The binder covered a largely helical surface of a putative PIN-family toxin from a bacterial toxin-antitoxin system, where hydrophobic side chains lay among polar and acidic ones. The binder itself was a helical minibinder of 66 residues. Nothing was measured experimentally; all structures and effects on binding were computational predictions.

Target sequence: MKRIVLDTNVLVSAFLNPSGAPSQVLTLVLAGELKLLFDQRILDEYAEVLARPRFELESADVAEVLRQVEADGERVAATPSETQMPDADDLPFLEVALTGKADALVTGNVRHFPGRLGVDVLSPRELLQRLEAEK

Starting binder sequence: SDELWELYQEVKELMKEYEEEEDGDEELKEKIIELLIEAIKEAKEQGNHILENAFVYMLIKILKSQ

In silico complex, binder last:
């Protein structure tokens, strides 16, 4: 089973577009095919971002998805990273991915993560292509 | 939250039991298939695309099992 870290933008996209690659990744997580690594900073960001009125998401469904992520995922006690990031808000995802030895960090914005990070950084589509190739 | 997410938990538990059985329990498999068909109908009725996608994936997976 692949162990992954999900950037918040992937989770947002999964809720907004039920037929895109982000939603397919979330489907695999909810079906128990992917293990989602997280810490409290990541869960708090998921909750904060998905609650924004502009997305018009059903709060009960968001709460249940996040409850499921916490119940079935892998909580990681992340070690601080000294990596210089274009956006410091991306550090928790990198730190959890490195500390947890994730198979991939999955993001809709691969370019926000500099090269040579010690973890594979993939788009949702790239992850799905890798999973299909490894069957 | 509501009855649909409780059904999701029930299906997940039954899927786990089926996967742990070495001889492939056919009665359990049929029970899971019936629940998934009902769950898909209910998810569609509620407009819950997240769960609809998950239930459809699980149904395809169990139908492929031997």

The starting binder met the target mainly through its first and third helices. Each subsequent design was made by introducing one mutation into the best design so far, and was compared with that design. All mutations were in the binder.

## Design 1: Asn53→Ala

Asn53→Ala moved predicted binding to the target sharply downward. Asn53, on the third helix, had formed a hydrogen bond to the backbone of target Pro18 and rested against target Thr27. With alanine, the binder could not be placed reliably on the target. A methyl side chain is short and cannot form a hydrogen bond, so the lost link to the target's loop was a plausible cause. Asn53 was retained.

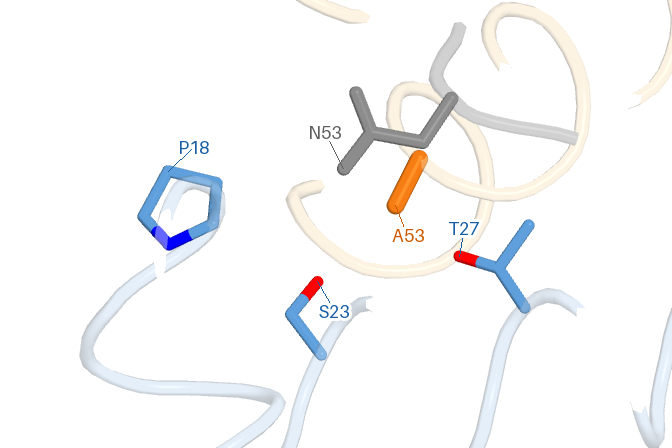
Asn53→Ala with target Pro18, Ser23 and Thr27, showing the old side chain in gray, the new one in orange and target residues in blue. The close-ups each come from a single predicted structure, whose polar contacts are dashed; the text goes by what most predictions agree on, which may be fewer bonds.

## Design 2: Trp5→Lys

With Trp5→Lys, the binder was predicted to bind far less avidly. Trp5, on the first helix, had lain against target Glu64 and Val65 while hydrogen bonding to target Asp61. The variant yielded no dependable bound structure. Although lysine might seem suited to these acidic neighbors, its flexible chain apparently could not replace an indole, which combines a broad nonpolar face with a hydrogen-bond donor. The mutation was discarded.

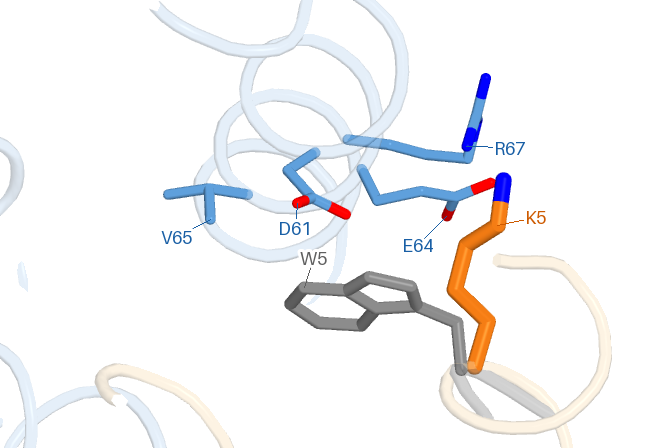
Trp5→Lys, with the variant laid onto the earlier design's pose, near target Asp61, Glu64, Val65 and Arg67.

## Design 3: Asn53→His

Asn53→His was, by prediction, probably a neutral change. Histidine kept the hydrogen bond to the backbone of target Pro18 and the contact with target Thr27, and also leaned against the proline. Like the asparagine amide, an imidazole can donate a hydrogen bond, which may explain why it was tolerated where alanine was not. The starting binder remained the best design so far.

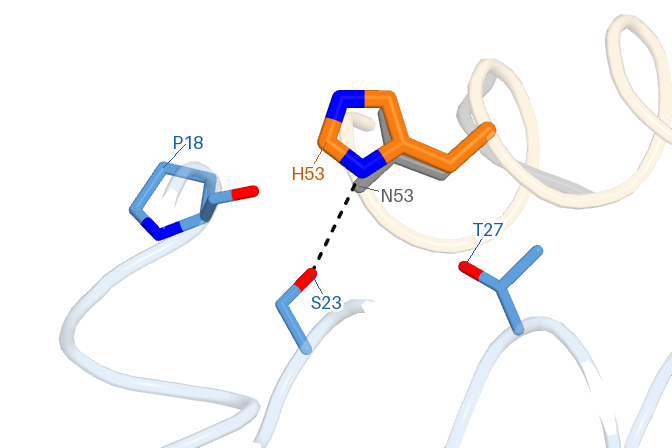
Asn53→His beside target Pro18, Ser23 and Thr27.

## Design 4: Tyr8→Leu

For the Tyr8→Leu variant, the computed strength of binding persisted at about the same level. Tyr8, on the first helix, had contacted target Leu30 and Gln68 and hydrogen bonded to the Leu30 backbone, whereas leucine only grazed Leu30.

Other binder residues adjusted. Trp5 reached target Leu30, Gln9 settled against target Gln68, and Lys12 took up a hydrogen bond to the Leu30 backbone. Meanwhile, Trp5 lost its hydrogen bond to target Asp61, and Met58 lost contact with target Ala31. These gains and losses may have roughly cancelled, and the mutation was not carried forward.

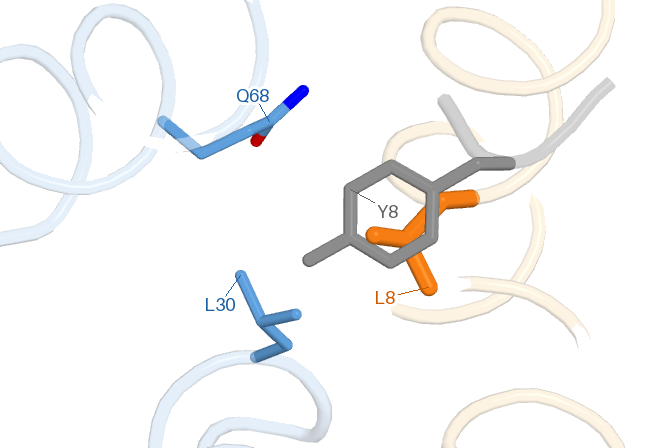
Tyr8→Leu beside target Leu30 and Gln68.

## Design 5: Ile50→Tyr

Ile50→Tyr was flagged in the predictions as a possible affinity loss. Ile50, early in the third helix, had nestled against the hydrophobic target residues Phe15 and Leu26. The variant's position on the target was uncertain, so its contacts could not be assigned. A large, rigid ring with a polar tip may have fitted poorly where a compact, branched side chain had sat. Isoleucine was kept.

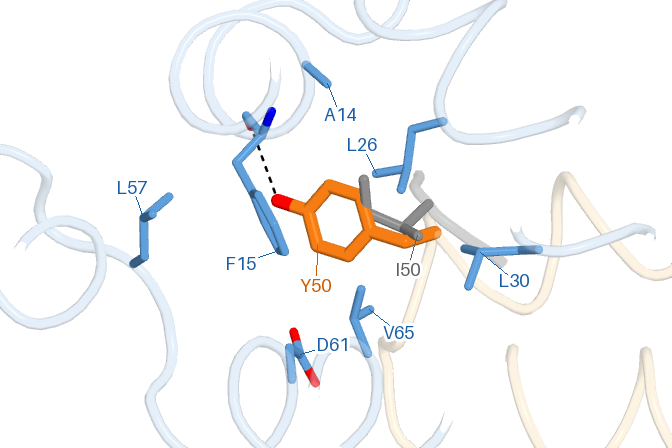
Ile50→Tyr among target residues including Ala14, Phe15, Leu26, Leu30 and Val65.

## Design 6: Met58→Phe

The Met58→Phe variant gave a predicted gain in affinity. Both side chains, projecting from the third helix, contacted target Ala31, and in the variant the adjacent binder residue Tyr57 gained a hydrogen bond to target Glu33. A flat, rigid ring may have covered the small alanine better than flexible methionine did, and may also have helped position Tyr57. This became the best design so far, and Phe58 was carried forward.

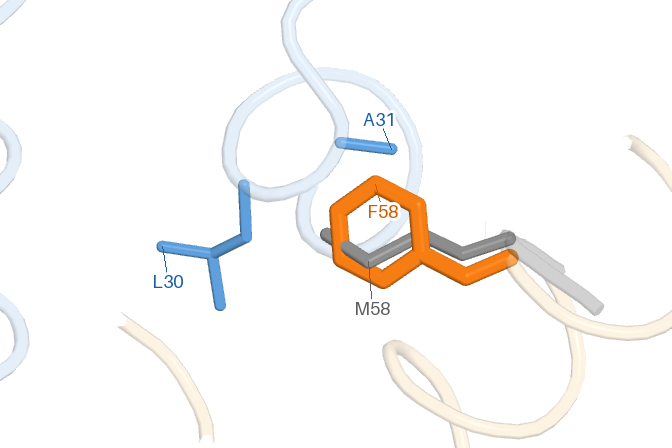
Met58→Phe beside target Leu30 and Ala31.

## Design 7: Lys12→Met

For Lys12→Met, the direction of predicted binding was downward. Lys12, on the first helix, had formed a salt bridge with target Asp72; methionine, similar in length but uncharged, merely brushed target Leu30. Elsewhere, binder His49 gained hydrogen bonds to the backbone of target Ala14 and Phe15 and came to rest against Phe15. These additions apparently did not make up for the missing charge pair, and Lys12 was retained.

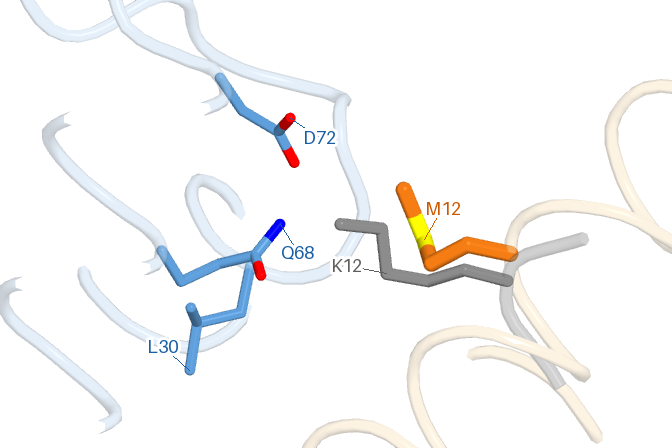
Lys12→Met near target Leu30, Gln68 and Asp72.

## Design 8: Ser1→Val

With Ser1→Val, the binder was expected to bind much as before. Ser1, at the amino terminus just ahead of the first helix, had made only glancing contact with target Asp61, and valine made no persistent contact with the target. There was presumably little interaction to lose at this peripheral position. The mutation was not adopted.

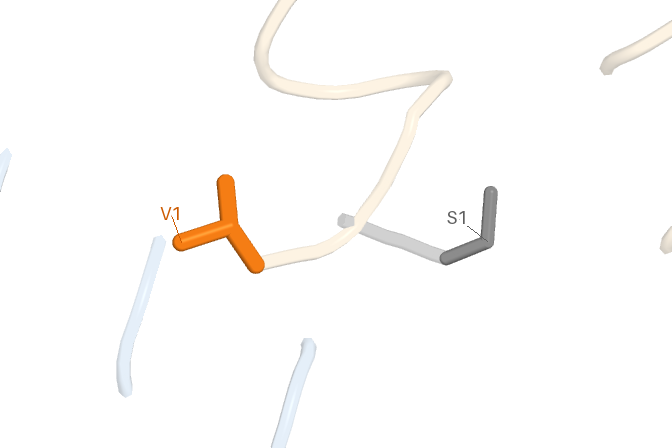
Ser1→Val, with the old binder laid onto the new pose and no target residue close enough to be drawn.

## Design 9: Lys61→Tyr

Lys61→Tyr probably made a worse binder, according to the prediction. Lys61, late in the third helix, had formed a salt bridge with target Glu33, which tyrosine scarcely reached. As at binder position 12, an uncharged side chain seemed a poor substitute for a lysine paired with a target carboxylate. Lys61 stayed.

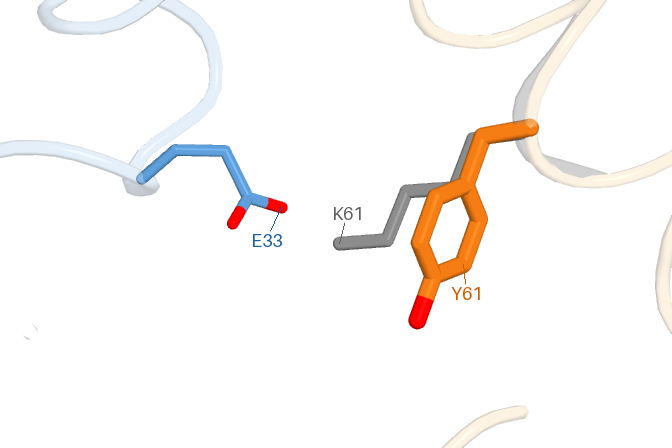
Lys61→Tyr beside target Glu33.

## Design 10: Ser1→Trp

For the Ser1→Trp variant, the modelled strength of binding shrank. The serine's faint contact with target Asp61 disappeared, and tryptophan found no lasting partner on the target. Binder Asp2 also no longer lay close to the like charge of target Glu64, which should, if anything, have helped. The contacts therefore did not explain the result, and the mutation was discarded.

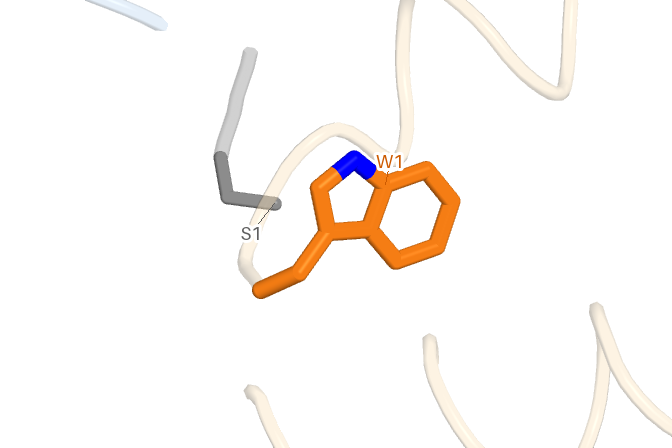
Ser1→Trp, with the old binder laid onto the new pose and no target residue near enough to appear.

## Design 11: Ser1→His

The predictions marked Ser1→His as possibly having no effect on affinity. Histidine gave up the serine's marginal contact with target Asp61 and formed no stable one of its own. Binder His49 gained a hydrogen bond to the backbone of target Phe15, without evident benefit. The Met58→Phe design remained the best design so far.

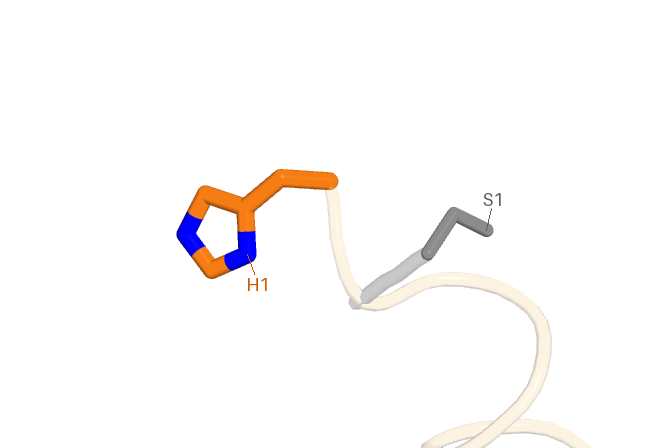
Ser1→His, with the old binder laid onto the new pose and all target residues too distant to be drawn.

## Design 12: Gln9→Phe

The Gln9→Phe variant showed a predicted loss of affinity. Gln9, on the first helix, had hydrogen bonded to target Gln68 in the starting complex but only skimmed it in the best design so far. Phenylalanine lay against both Glu64 and Gln68 of the target, and binder Asp2 was no longer close to Glu64. The added contact did not account for the loss, although a nonpolar ring may have shielded these polar side chains from water without offering them a hydrogen bond. Gln9 was kept.

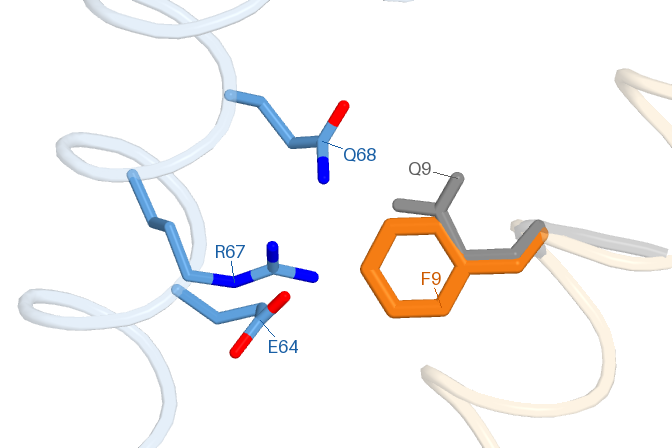
Gln9→Phe near target Glu64, Arg67 and Gln68.

## Design 13: Phe58→Tyr

Phe58→Tyr shifted computed binding to the target downward. Tyrosine contacted target Ala31 as phenylalanine had, and the only other difference was that binder Asp2 no longer approached target Glu64. Neither observation explained the decline. One possibility was that the added hydroxyl was costly to place in nonpolar surroundings without a partner. Phe58 was retained.

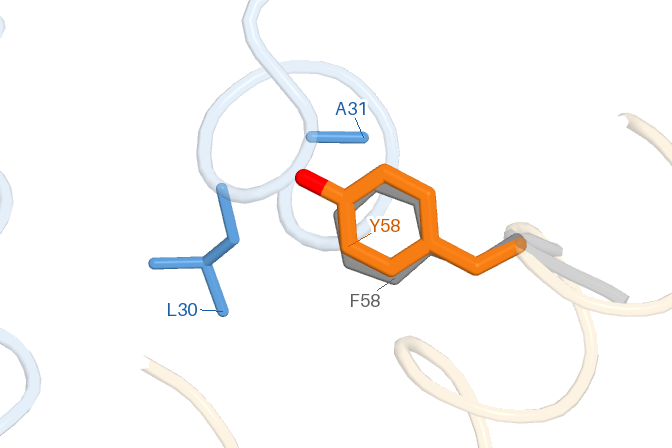
Phe58→Tyr beside target Leu30 and Ala31.

## Design 14: Ile50→Met

With Ile50→Met, the binder was expected to hold the target much less avidly. Isoleucine had sat against target Phe15 and Leu26, whereas the methionine variant had no trustworthy bound arrangement. Because methionine is also hydrophobic and similar in volume, shape was the likelier issue. Together with the tyrosine result, this suggested that the site disfavored side chains longer than the compact, β-branched isoleucine. The mutation was dropped.

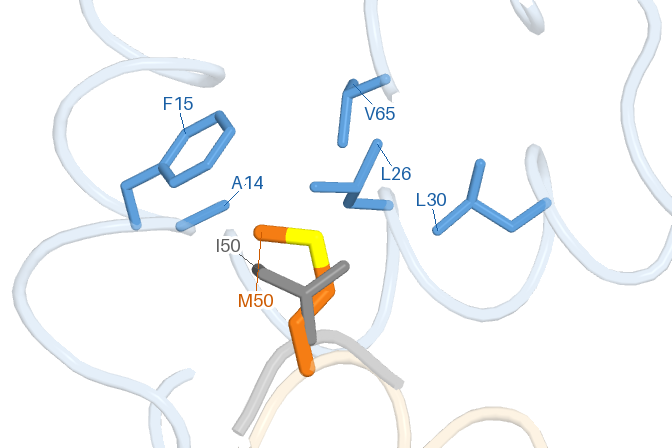
Ile50→Met among target Ala14, Phe15, Leu26, Leu30 and Val65.

## Design 15: Ala54→Val

Ala54→Val was predicted to make what was probably a far better binder. Ala54, in the middle of the third helix, had hardly reached target Thr27. Valine made full contact with Thr27 and extended to target Leu30. Its additional methyl groups probably filled a gap between the proteins, burying enough nonpolar surface to outweigh valine's lower helix propensity. This design, carrying Val54 and Phe58, became the best design so far.

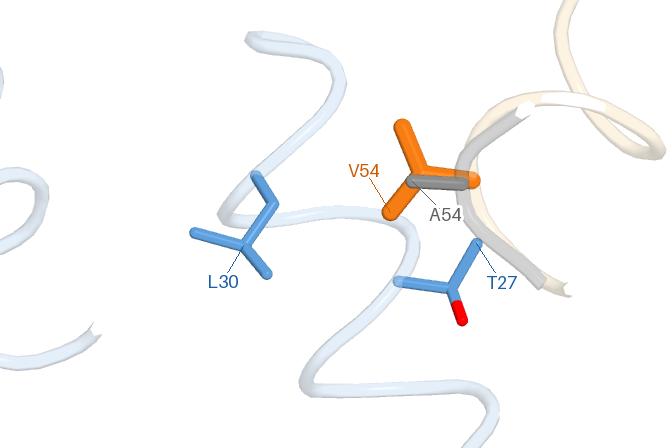
Ala54→Val beside target Thr27 and Leu30.

## Design 16: Tyr8→Phe

For the Tyr8→Phe variant, the predicted strength of binding grew. Removing the hydroxyl eliminated the hydrogen bond to the backbone of target Leu30, but the ring stayed against target Leu30 and Gln68. Binder Trp5 also regained its hydrogen bond to target Asp61, which had been present at the start but absent from the best design so far.

The tyrosine hydrogen bond thus appeared dispensable, as the neutral leucine mutation had suggested in an earlier background. Phenylalanine may have been preferable because it shed a partly buried polar group while keeping the reach of the ring. Phe8 was carried forward with Val54 and Phe58.

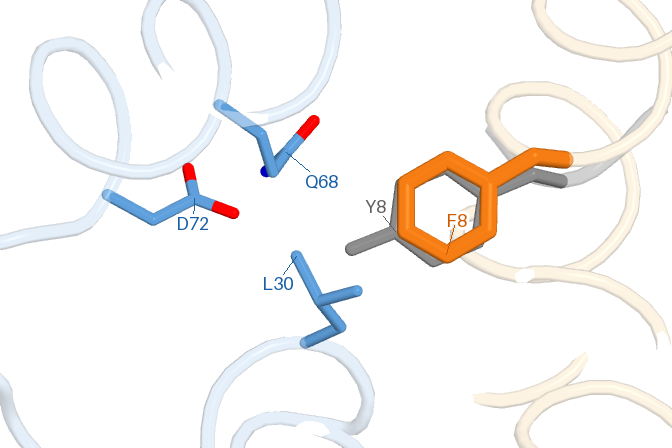
Tyr8→Phe near target Leu30, Gln68 and Asp72.

## Design 17: Asn53→Ile

Asn53→Ile was flagged for a possible large loss of computed affinity. In the best design so far, Asn53 had engaged the target through its hydrogen bond to the Pro18 backbone. Isoleucine pressed against target Pro18 and Thr27 but could not form that bond. Since alanine had also fared very poorly while histidine was tolerated, the hydrogen bond seemed to matter more here than nonpolar contact. Asn53 was kept.

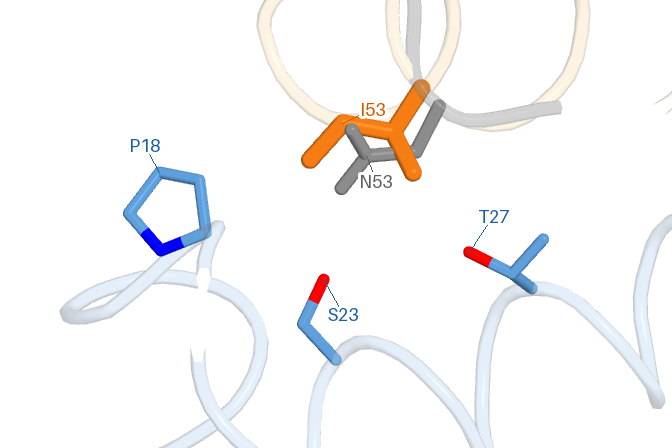
Asn53→Ile beside target Pro18, Ser23 and Thr27.

## Design 18: Ile50→Val

The Ile50→Val variant was near parity with the best design so far in predicted affinity. Valine preserved the contacts with target Phe15 and Leu26, and binder Trp5 gained contact with target Gln68. Valine is one carbon smaller than isoleucine but shares its β-branching, which supported the inference that a compact, branched shape suited this site. With no clear advantage, the mutation was not adopted.

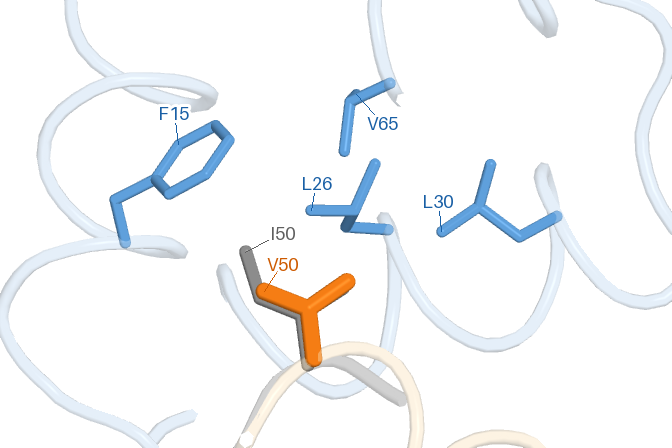
Ile50→Val among target Phe15, Leu26, Leu30 and Val65.

## The final design and the target's preferences

The best design overall was design 16, which combined Tyr8→Phe, Ala54→Val and Met58→Phe. It was predicted to bind far better than the starting binder, and its interface was modelled with confidence.

Final binder sequence: SDELWELFQEVKELMKEYEEEEDGDEELKEKIIELLIEAIKEAKEQGNHILENVFVYFLIKILKSQ

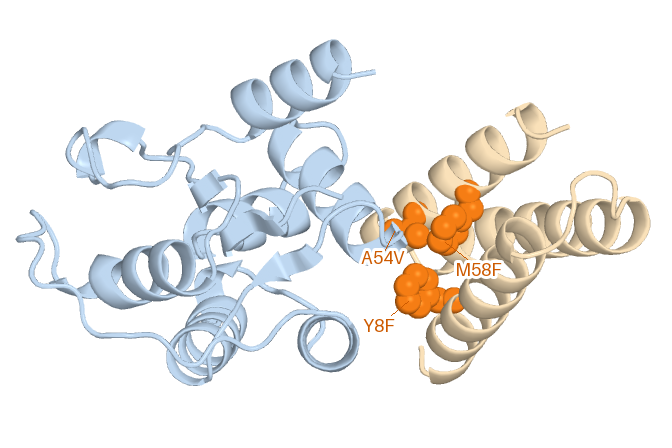
The whole final complex, with the target in pale blue, the binder in pale orange and the side chains that differ from the start as orange spheres.

The predictions favored a closely fitted hydrophobic center. Binder position 50 called for a compact, β-branched residue, isoleucine or valine, against target Phe15 and Leu26. Valine at position 54, against target Thr27 and Leu30, gave the largest predicted gain. Phenylalanine was the best residue tried at position 8, against target Leu30 and Gln68, and at position 58, against target Ala31. Binder Tyr57 spanned target Thr27, Leu28, Ala31 and Glu33, although its importance was not tested by mutation.

Around this center, the predictions favored specific polar partners: asparagine or histidine at position 53 for the backbone of target Pro18, and lysines at positions 12 and 61 for target Asp72 and Glu33, respectively. They also favored keeping tryptophan at position 5, for target Asp61, Glu64 and Val65, and glutamine at position 9, beside target Gln68. Binder Asn48 and His49, both untested, added hydrogen bonds to target Asp61 and the Phe15 backbone, respectively.

The changes to avoid, on these predictions, were longer side chains at position 50, nonpolar residues at position 53, lysine at position 5, phenylalanine at position 9, hydroxyls on the rings at positions 8 and 58, and removal of either salt bridge. Position 1 offered no gain, and tryptophan there was unfavorable. Overall, the predictions favored adding nonpolar bulk where it fitted against nonpolar target surface, while preserving the charge pairs and the hydrogen bond to the target's Pro18 backbone.